A minibinder against the DarT toxin of Tistrella

A tryptophan on a strand, with charged residues nearby, marked the binding site on the target, DarT from Tistrella, the DNA ADP-ribosyl transferase toxin of a type II toxin-antitoxin system. Every structure and binding effect described here was computed, and none was measured.

Target sequence: MTNRDGLPLKPEDGWIFRIMHVSNVGAVLDRGVLCRNGADEDSGYTAIGSLDLIDHRWHHPVPCPPGGELGDYVPFYFTPHSPMFYSIHTGKGVQKQANADIVILVTQLRRVIDHQCRVLFTDRAAHLEAAQYYDDLNHLVDLPWEAFRTRNFRKDPENPDHFERYRAEALVHRQLPVDALRAIACYTEEVESRVKRQVDDRGLRLQVILRPEWYFS

Starting 65-residue minibinder: NELTEEEEENLKEALDDLKLKLMGKGKYAEFEKEVEKAFEENPDFSRSQKLKMAYNIAVEILKAS

This is the structural model for those sequences.
Amino acid sequence: MTNRDGLPLKPEDGWIFRIMHVSNVGAVLDRGVLCRNGADEDSGYTAIGSLDLIDHRWHHPVPCPPGGELGDYVPFYFTPHSPMFYSIHTGKGVQKQANADIVILVTQLRRVIDHQCRVLFTDRAAHLEAAQYYDDLNHLVDLPWEAFRTRNFRKDPENPDHFERYRAEALVHRQLPVDALRAIACYTEEVESRVKRQVDDRGLRLQVILRPEWYFS
Amino acid sequence: NELTEEEEENLKEALDDLKLKLMGKGKYAEFEKEVEKAFEENPDFSRSQKLKMAYNIAVEILKAS
């Protein structure tokens, strides 16, 4: 099957993506990616992107170990083309954001686990009662990879669960250290250069890549 | 020679880094086509041989760019 975007969305790779306002790059490079509850507690964490404020699920309980609530986890999606990103691109129900103001954090579930993070993932939106939680990467095959590859998140009256399955999430408990990231993707060459300078100034080996095709147009 | 599990994991990590570089240079589709062709021409290759082949293809495309 042809990959239209050259994006390797396969269960064996386990790539995961999180959008973030570009103003938060410095904080992430200094402190890692904090969950919402962790960011609220850290007096030295000086920039929290407005994107965290549009996730209204943060008090929702997590039904399996390590437990707590969704605000104790850093959520990632299995595609850069998430319904949340679509909402901020169009301004539907949230403040519209320009593509140049958004960066995409990129990593893999195996790398996250190898950096001693506790991680869960789900077969649909994590707050749903029907959501199945996993802590075993062998279950990645149970996710709708064809839907991710084709960007098919349209609601389907004959399969009402389809939209929620597309919203499958990886949930990193409390914090993702910067060494567990693989890349930051950017929309324009100007943003790419700026972010790369921030990475280089800190002596980090994090890749910065230009991927306008990972954005909605 | 077949790679150990550790060696395969290390090579897969290195290949994933090269995939990100290929994406950043707009060369990922070319890489996929070359790997697909190489695997079709070598259907009896082991997992280790296929992984080494994919890695070498990525290196050659990046060298040429």

The binder's first helix rested Asp16 and Leu20 against that tryptophan, Trp15. Binder Glu13 and Asp17 formed salt bridges with target Arg182, and binder Lys12 and Lys19 with target Asp13. Each trial made a mutation in the running best, initially this starting design.

1. Scoring of Asp16Gly placed its predicted binding below the running best. The aspartate had lain against target Trp15 and hydrogen-bonded to Gln108, whereas the variant could not be placed reliably. Glycine removes the side chain and tends to loosen a helix, and either effect may have mattered.

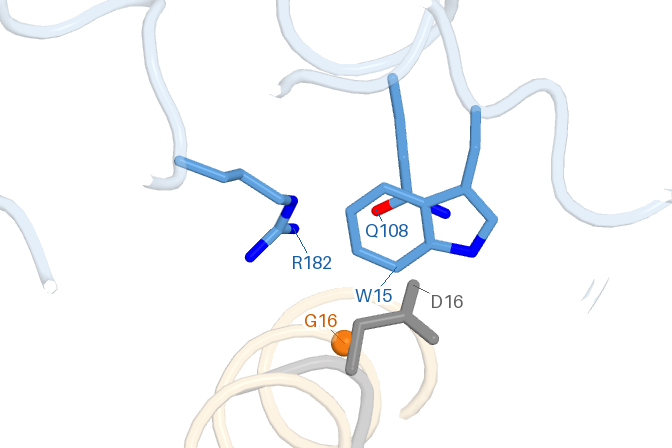
Asp16Gly beside target Trp15, Gln108 and Arg182, with the old side chain gray, the new residue orange and the target's residues blue. Here and below, any dashes link polar atoms that lie close in one sampled model; some don't hold up in repeat predictions, and the text doesn't count them.

2. The Leu20Met variant showed better predicted binding and became the running best. Methionine kept leucine's contacts with target Trp15, Arg182, Ala183 and Gln207 and added Val106. The pose also shifted: binder Met23 reached Trp15 and binder Tyr28 hydrogen-bonded to target Asp13, while binder Asp16 lost its Trp15 contact and its hydrogen bond to Gln108. The gain may have come from this reseating as much as from methionine's own contacts.

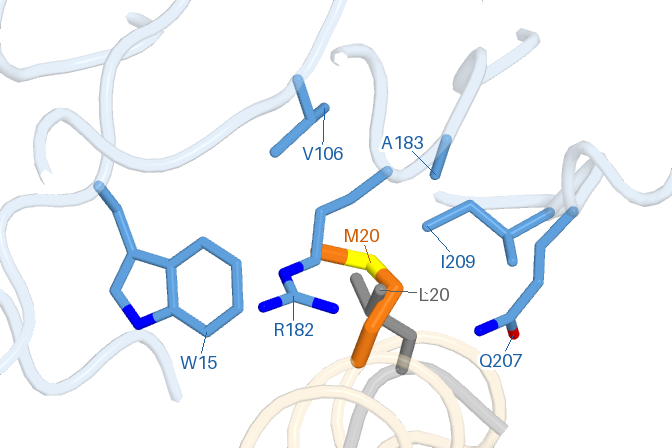
Leu20Met among target Trp15, Val106, Arg182, Ala183, Gln207 and Ile209.

3. Swapped into the running best, Met23Gln severely impaired modelled binding. Methionine had nestled against target Trp15 and Trp214, with a backbone hydrogen bond to Arg211; with glutamine, no dependable arrangement emerged. The side chains are similar in length, suggesting that this aromatic patch needed a nonpolar partner.

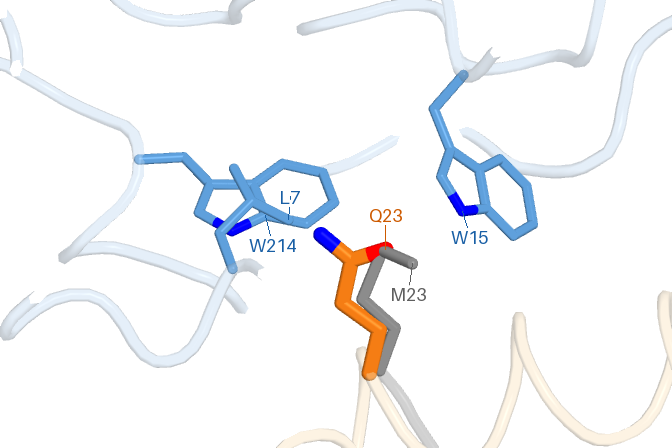
Met23Gln laid onto the earlier design's pose, with target Leu7, Trp15 and Trp214.

4. Asp16Leu ranked far below the running best in predicted binding. In the shifted pose, aspartate had touched target Gln108 and formed a salt bridge with Arg182, despite lying near the like-charged target Asp13. Leucine left the binder's position uncertain, probably because a hydrocarbon suited these polar surroundings poorly.

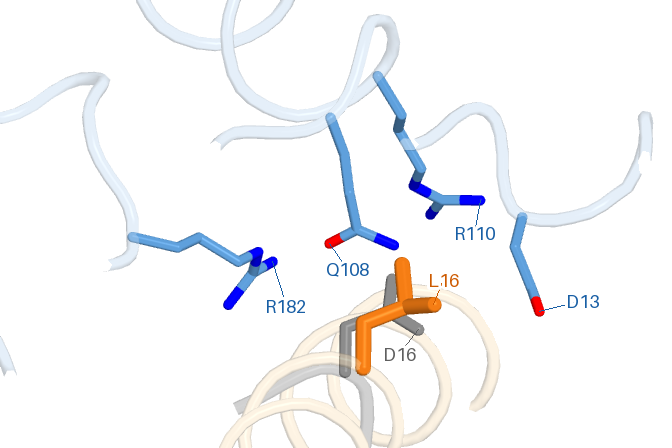
Asp16Leu with target Asp13, Gln108, Arg110 and Arg182.

5. The Lys21Arg variant showed essentially unchanged computed binding and was not kept. Lysine had leaned on target Gln207, which arginine only grazed, so close contact there seemed to contribute little.

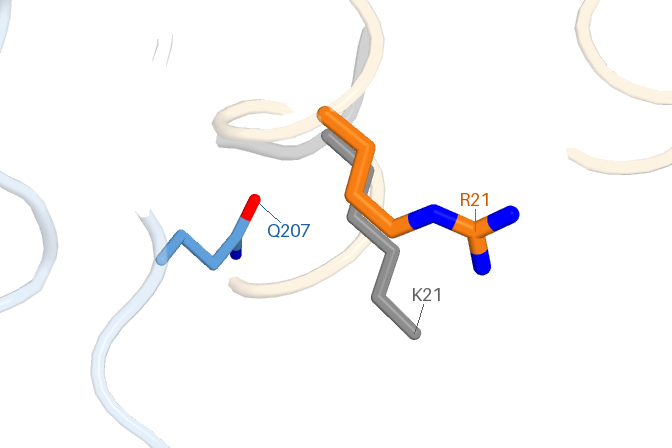
Lys21Arg next to target Gln207.

6. Introducing Lys12Glu made little difference to predicted binding, and lysine stayed. The charge reversal replaced a like-charge approach to target Arg110 with a salt bridge, and binder Met23 gained contact with target Pro8. Surface ion pairs often yield little because water competes for both charges, which might explain the flat result.

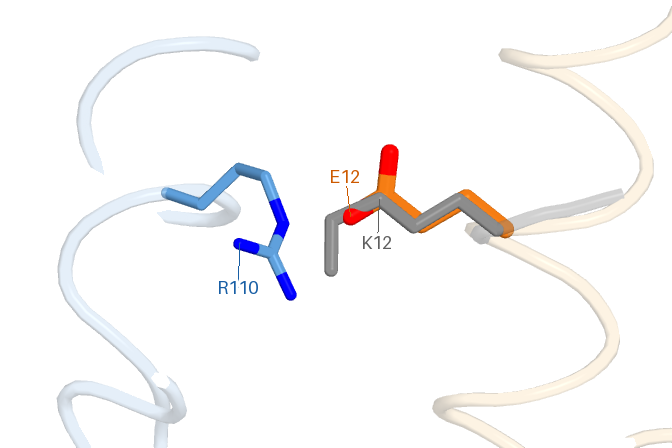
Lys12Glu next to target Arg110.

7. The prediction for Lys21Gln put it about level with the running best, which was retained. Like arginine, glutamine only brushed target Gln207. Neither close packing nor a positive charge appeared necessary at binder position 21.

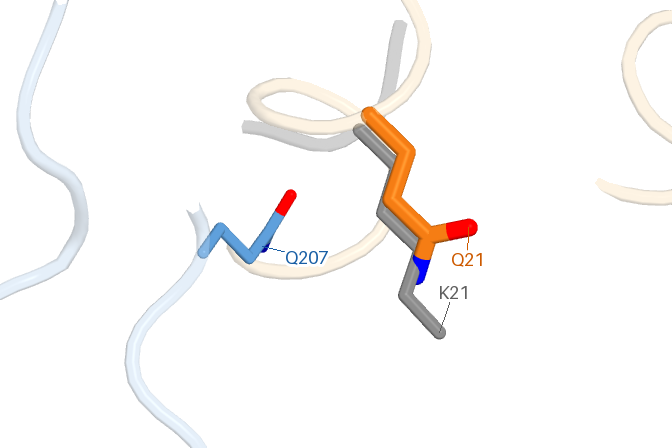
Lys21Gln beside target Gln207.

8. The Gly24Tyr variant showed far poorer predicted binding. Glycine, in the first helix, had sat just within reach of target Ile209, Leu210 and Arg211, and the variant found no convincing placement. The helix probably passed too close to the target here to admit an aromatic ring.

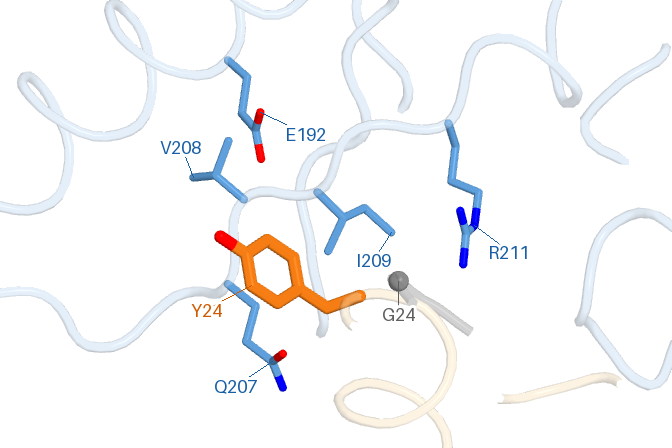
Gly24Tyr with target Glu192, Gln207, Val208, Ile209 and Arg211.

9. Placed in the loop after the first helix, Gly26Asp weakened modelled binding. A faint contact with target Arg211 gave way to a faint one with target Gly6, which did not explain the loss. The loop may have relied on backbone angles that glycine adopts more easily.

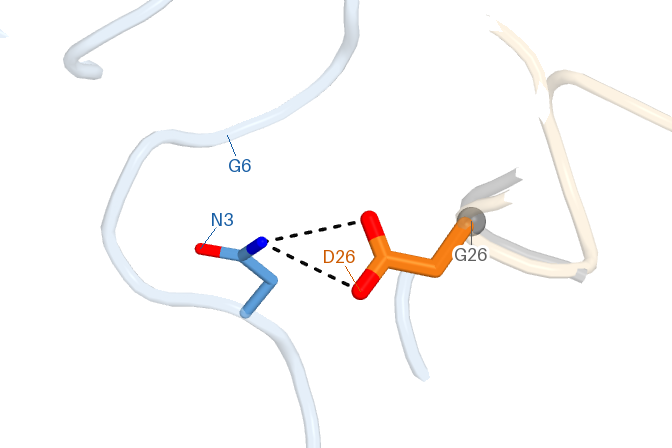
Gly26Asp near target Asn3 and Gly6, with the old binder laid onto the new pose.

10. Glu13Gln fell below the running best in computed binding. Glutamate had formed salt bridges with target Arg111 and Arg182, whereas glutamine hydrogen-bonded to target Asp114. Binder Glu9 also came near that like-charged aspartate, and binder Met20 lost target Val106. Since glutamine nearly matches glutamate in shape, the missing charge was the likely cause.

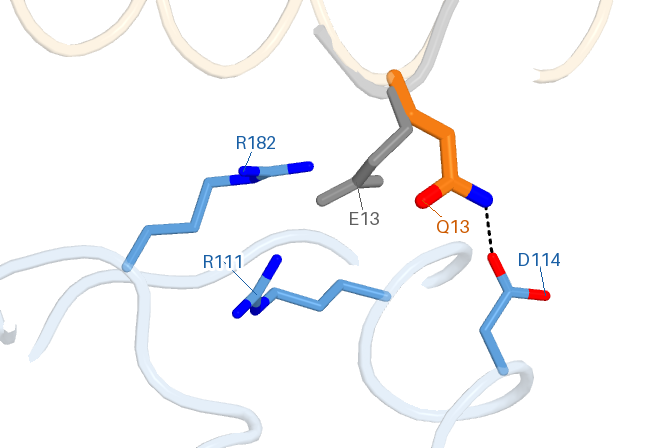
Glu13Gln with target Arg111, Asp114 and Arg182.

11. The Asp16Gln variant showed poorer predicted binding. Glutamine hydrogen-bonded to target Gln108 and lay against Arg182, but the salt bridge vanished, as did binder Met20's contact with that arginine. Glycine, leucine and glutamine had now all fared worse than aspartate, suggesting that its charge was worth any repulsion from target Asp13.

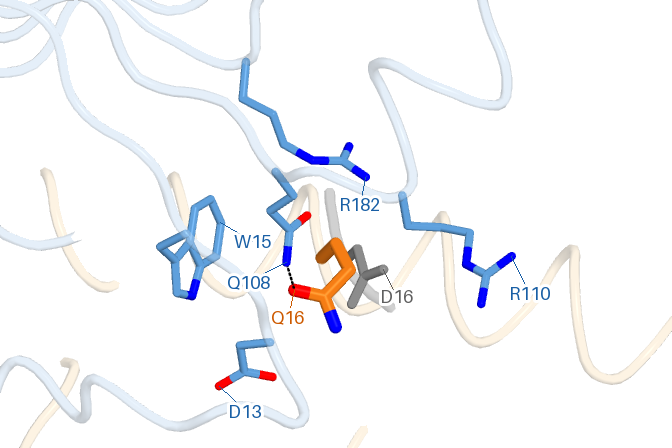
Asp16Gln among target Asp13, Trp15, Gln108, Arg110 and Arg182.

12. Substituted into the running best, Asp17Tyr reduced expected binding. Aspartate had only skimmed target Arg182 and Gln207 in this pose, while tyrosine pressed against Gln207 and made a backbone hydrogen bond to it. Those added contacts did not account for the decline; losing a negative charge near Arg182 perhaps outweighed them.

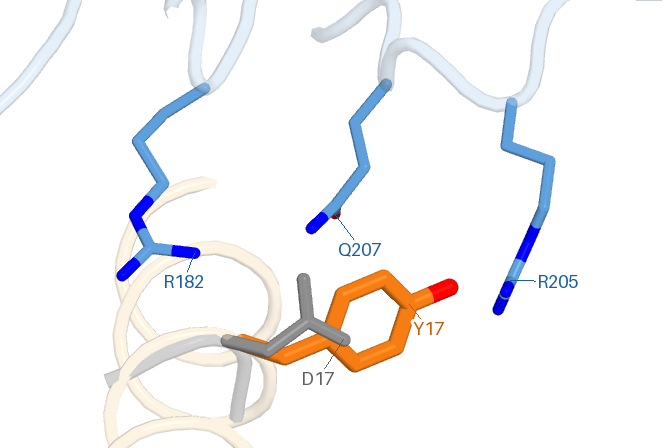
Asp17Tyr with target Arg182, Arg205 and Gln207.

13. Scoring left Ala29Arg roughly level with the running best in predicted binding, so alanine remained. This second-helix position had made no lasting target contact, and arginine scarcely reached target Asp5. Binder Met20 lost target Arg182, while binder Glu32 no longer lay near the like-charged target Asp13; these changes may have been minor or offsetting.

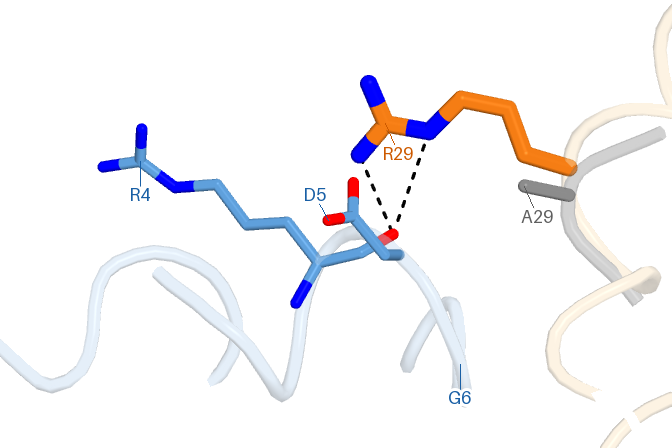
Ala29Arg near target Arg4, Asp5 and Gly6.

14. The Lys19Gln variant showed far better predicted binding, and the mutation joined Leu20Met in the running best. Lysine's salt bridge with target Asp13 gave way to glancing contacts with Asp13 and Trp15. Binder Lys12 took over the bridge, binder Asp16 regained its hydrogen bond to target Gln108, and binder Met23 met target Pro8. Losses included binder Met20's contact with Val106 and binder Tyr28's hydrogen bond to Asp13. The benefit probably arose from neighbouring residues settling more favorably, since glutamine itself touched so little.

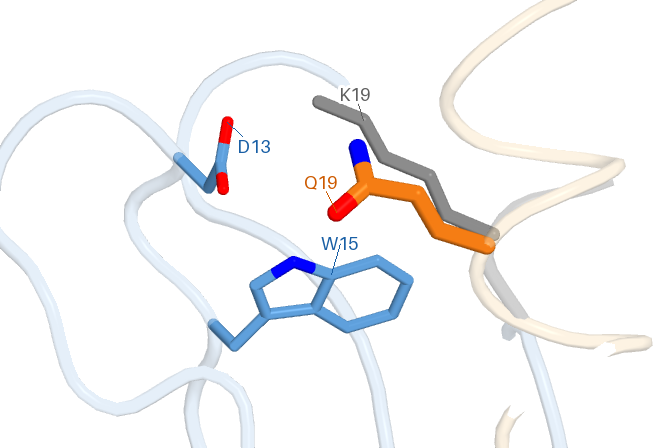
Lys19Gln beside target Asp13 and Trp15.

15. Added to the running best, Ala29Ser left modelled binding about the same and was not carried forward. Alanine by now rested on target Asn3, and serine hydrogen-bonded to that residue's backbone instead, apparently an even trade.

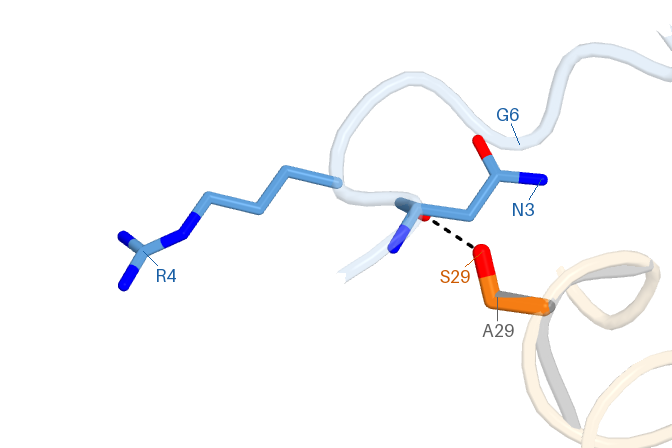
Ala29Ser near target Asn3, Arg4 and Gly6.

16. Met20Val ranked above the running best in predicted binding and was kept. Valine retained target Trp15 and Arg182 and exchanged Ala183 for Gln207. Around it, binder Asp16 settled against Arg182, binder Asp17 gained a backbone hydrogen bond to Gln207, and binder Gln19 closed onto Trp15. Methionine had beaten leucine before Lys19Gln was present, so the way this nonpolar residue seated the helix seemed more important than size alone.

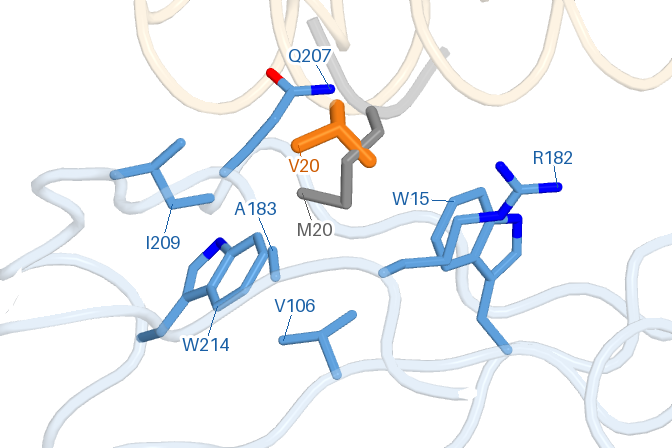
Met20Val among target Trp15, Val106, Arg182, Ala183, Gln207, Ile209 and Trp214.

The overall best design was Lys19Gln + Leu20Val relative to the start. Its predicted binding was far better than the starting design's, and its interface was modelled with confidence.

Final sequence: NELTEEEEENLKEALDDLQVKLMGKGKYAEFEKEVEKAFEENPDFSRSQKLKMAYNIAVEILKAS

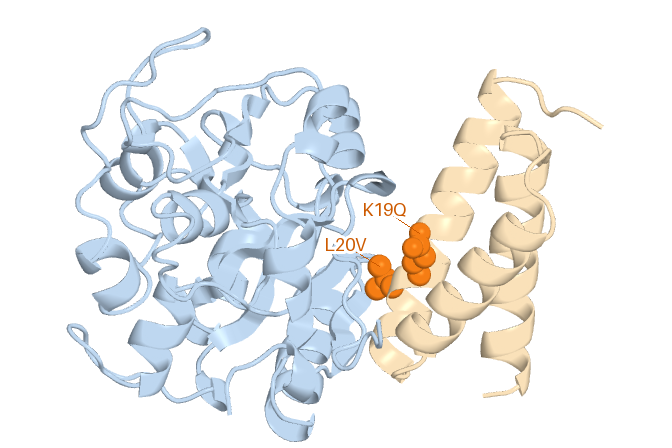
The whole final complex, with the target pale blue, the binder pale orange and the side chains that differ from the start as orange spheres.

The predictions favored a helix with a nonpolar centre: valine at binder position 20 against target Trp15, and methionine at 23 against target Pro8, Trp15 and Trp214. Beside it they favored acidic side chains at binder positions 13, 16 and 17, all paired with target Arg182, with Glu13 also reaching Arg111. Neutral glutamine was preferred to lysine at 19, leaving target Asp13 to binder Lys12. In the second helix, binder Tyr28 and Glu32 engaged the target's N-terminal loop, though neither was tested by mutation.

Binder positions 12, 21 and 29 tolerated the substitutions tried, without clear gain. The predictions argued against removing the charges at 13, 16 or 17, making position 23 polar, or replacing the glycines, with a bulky ring at 24 or an aspartate at 26.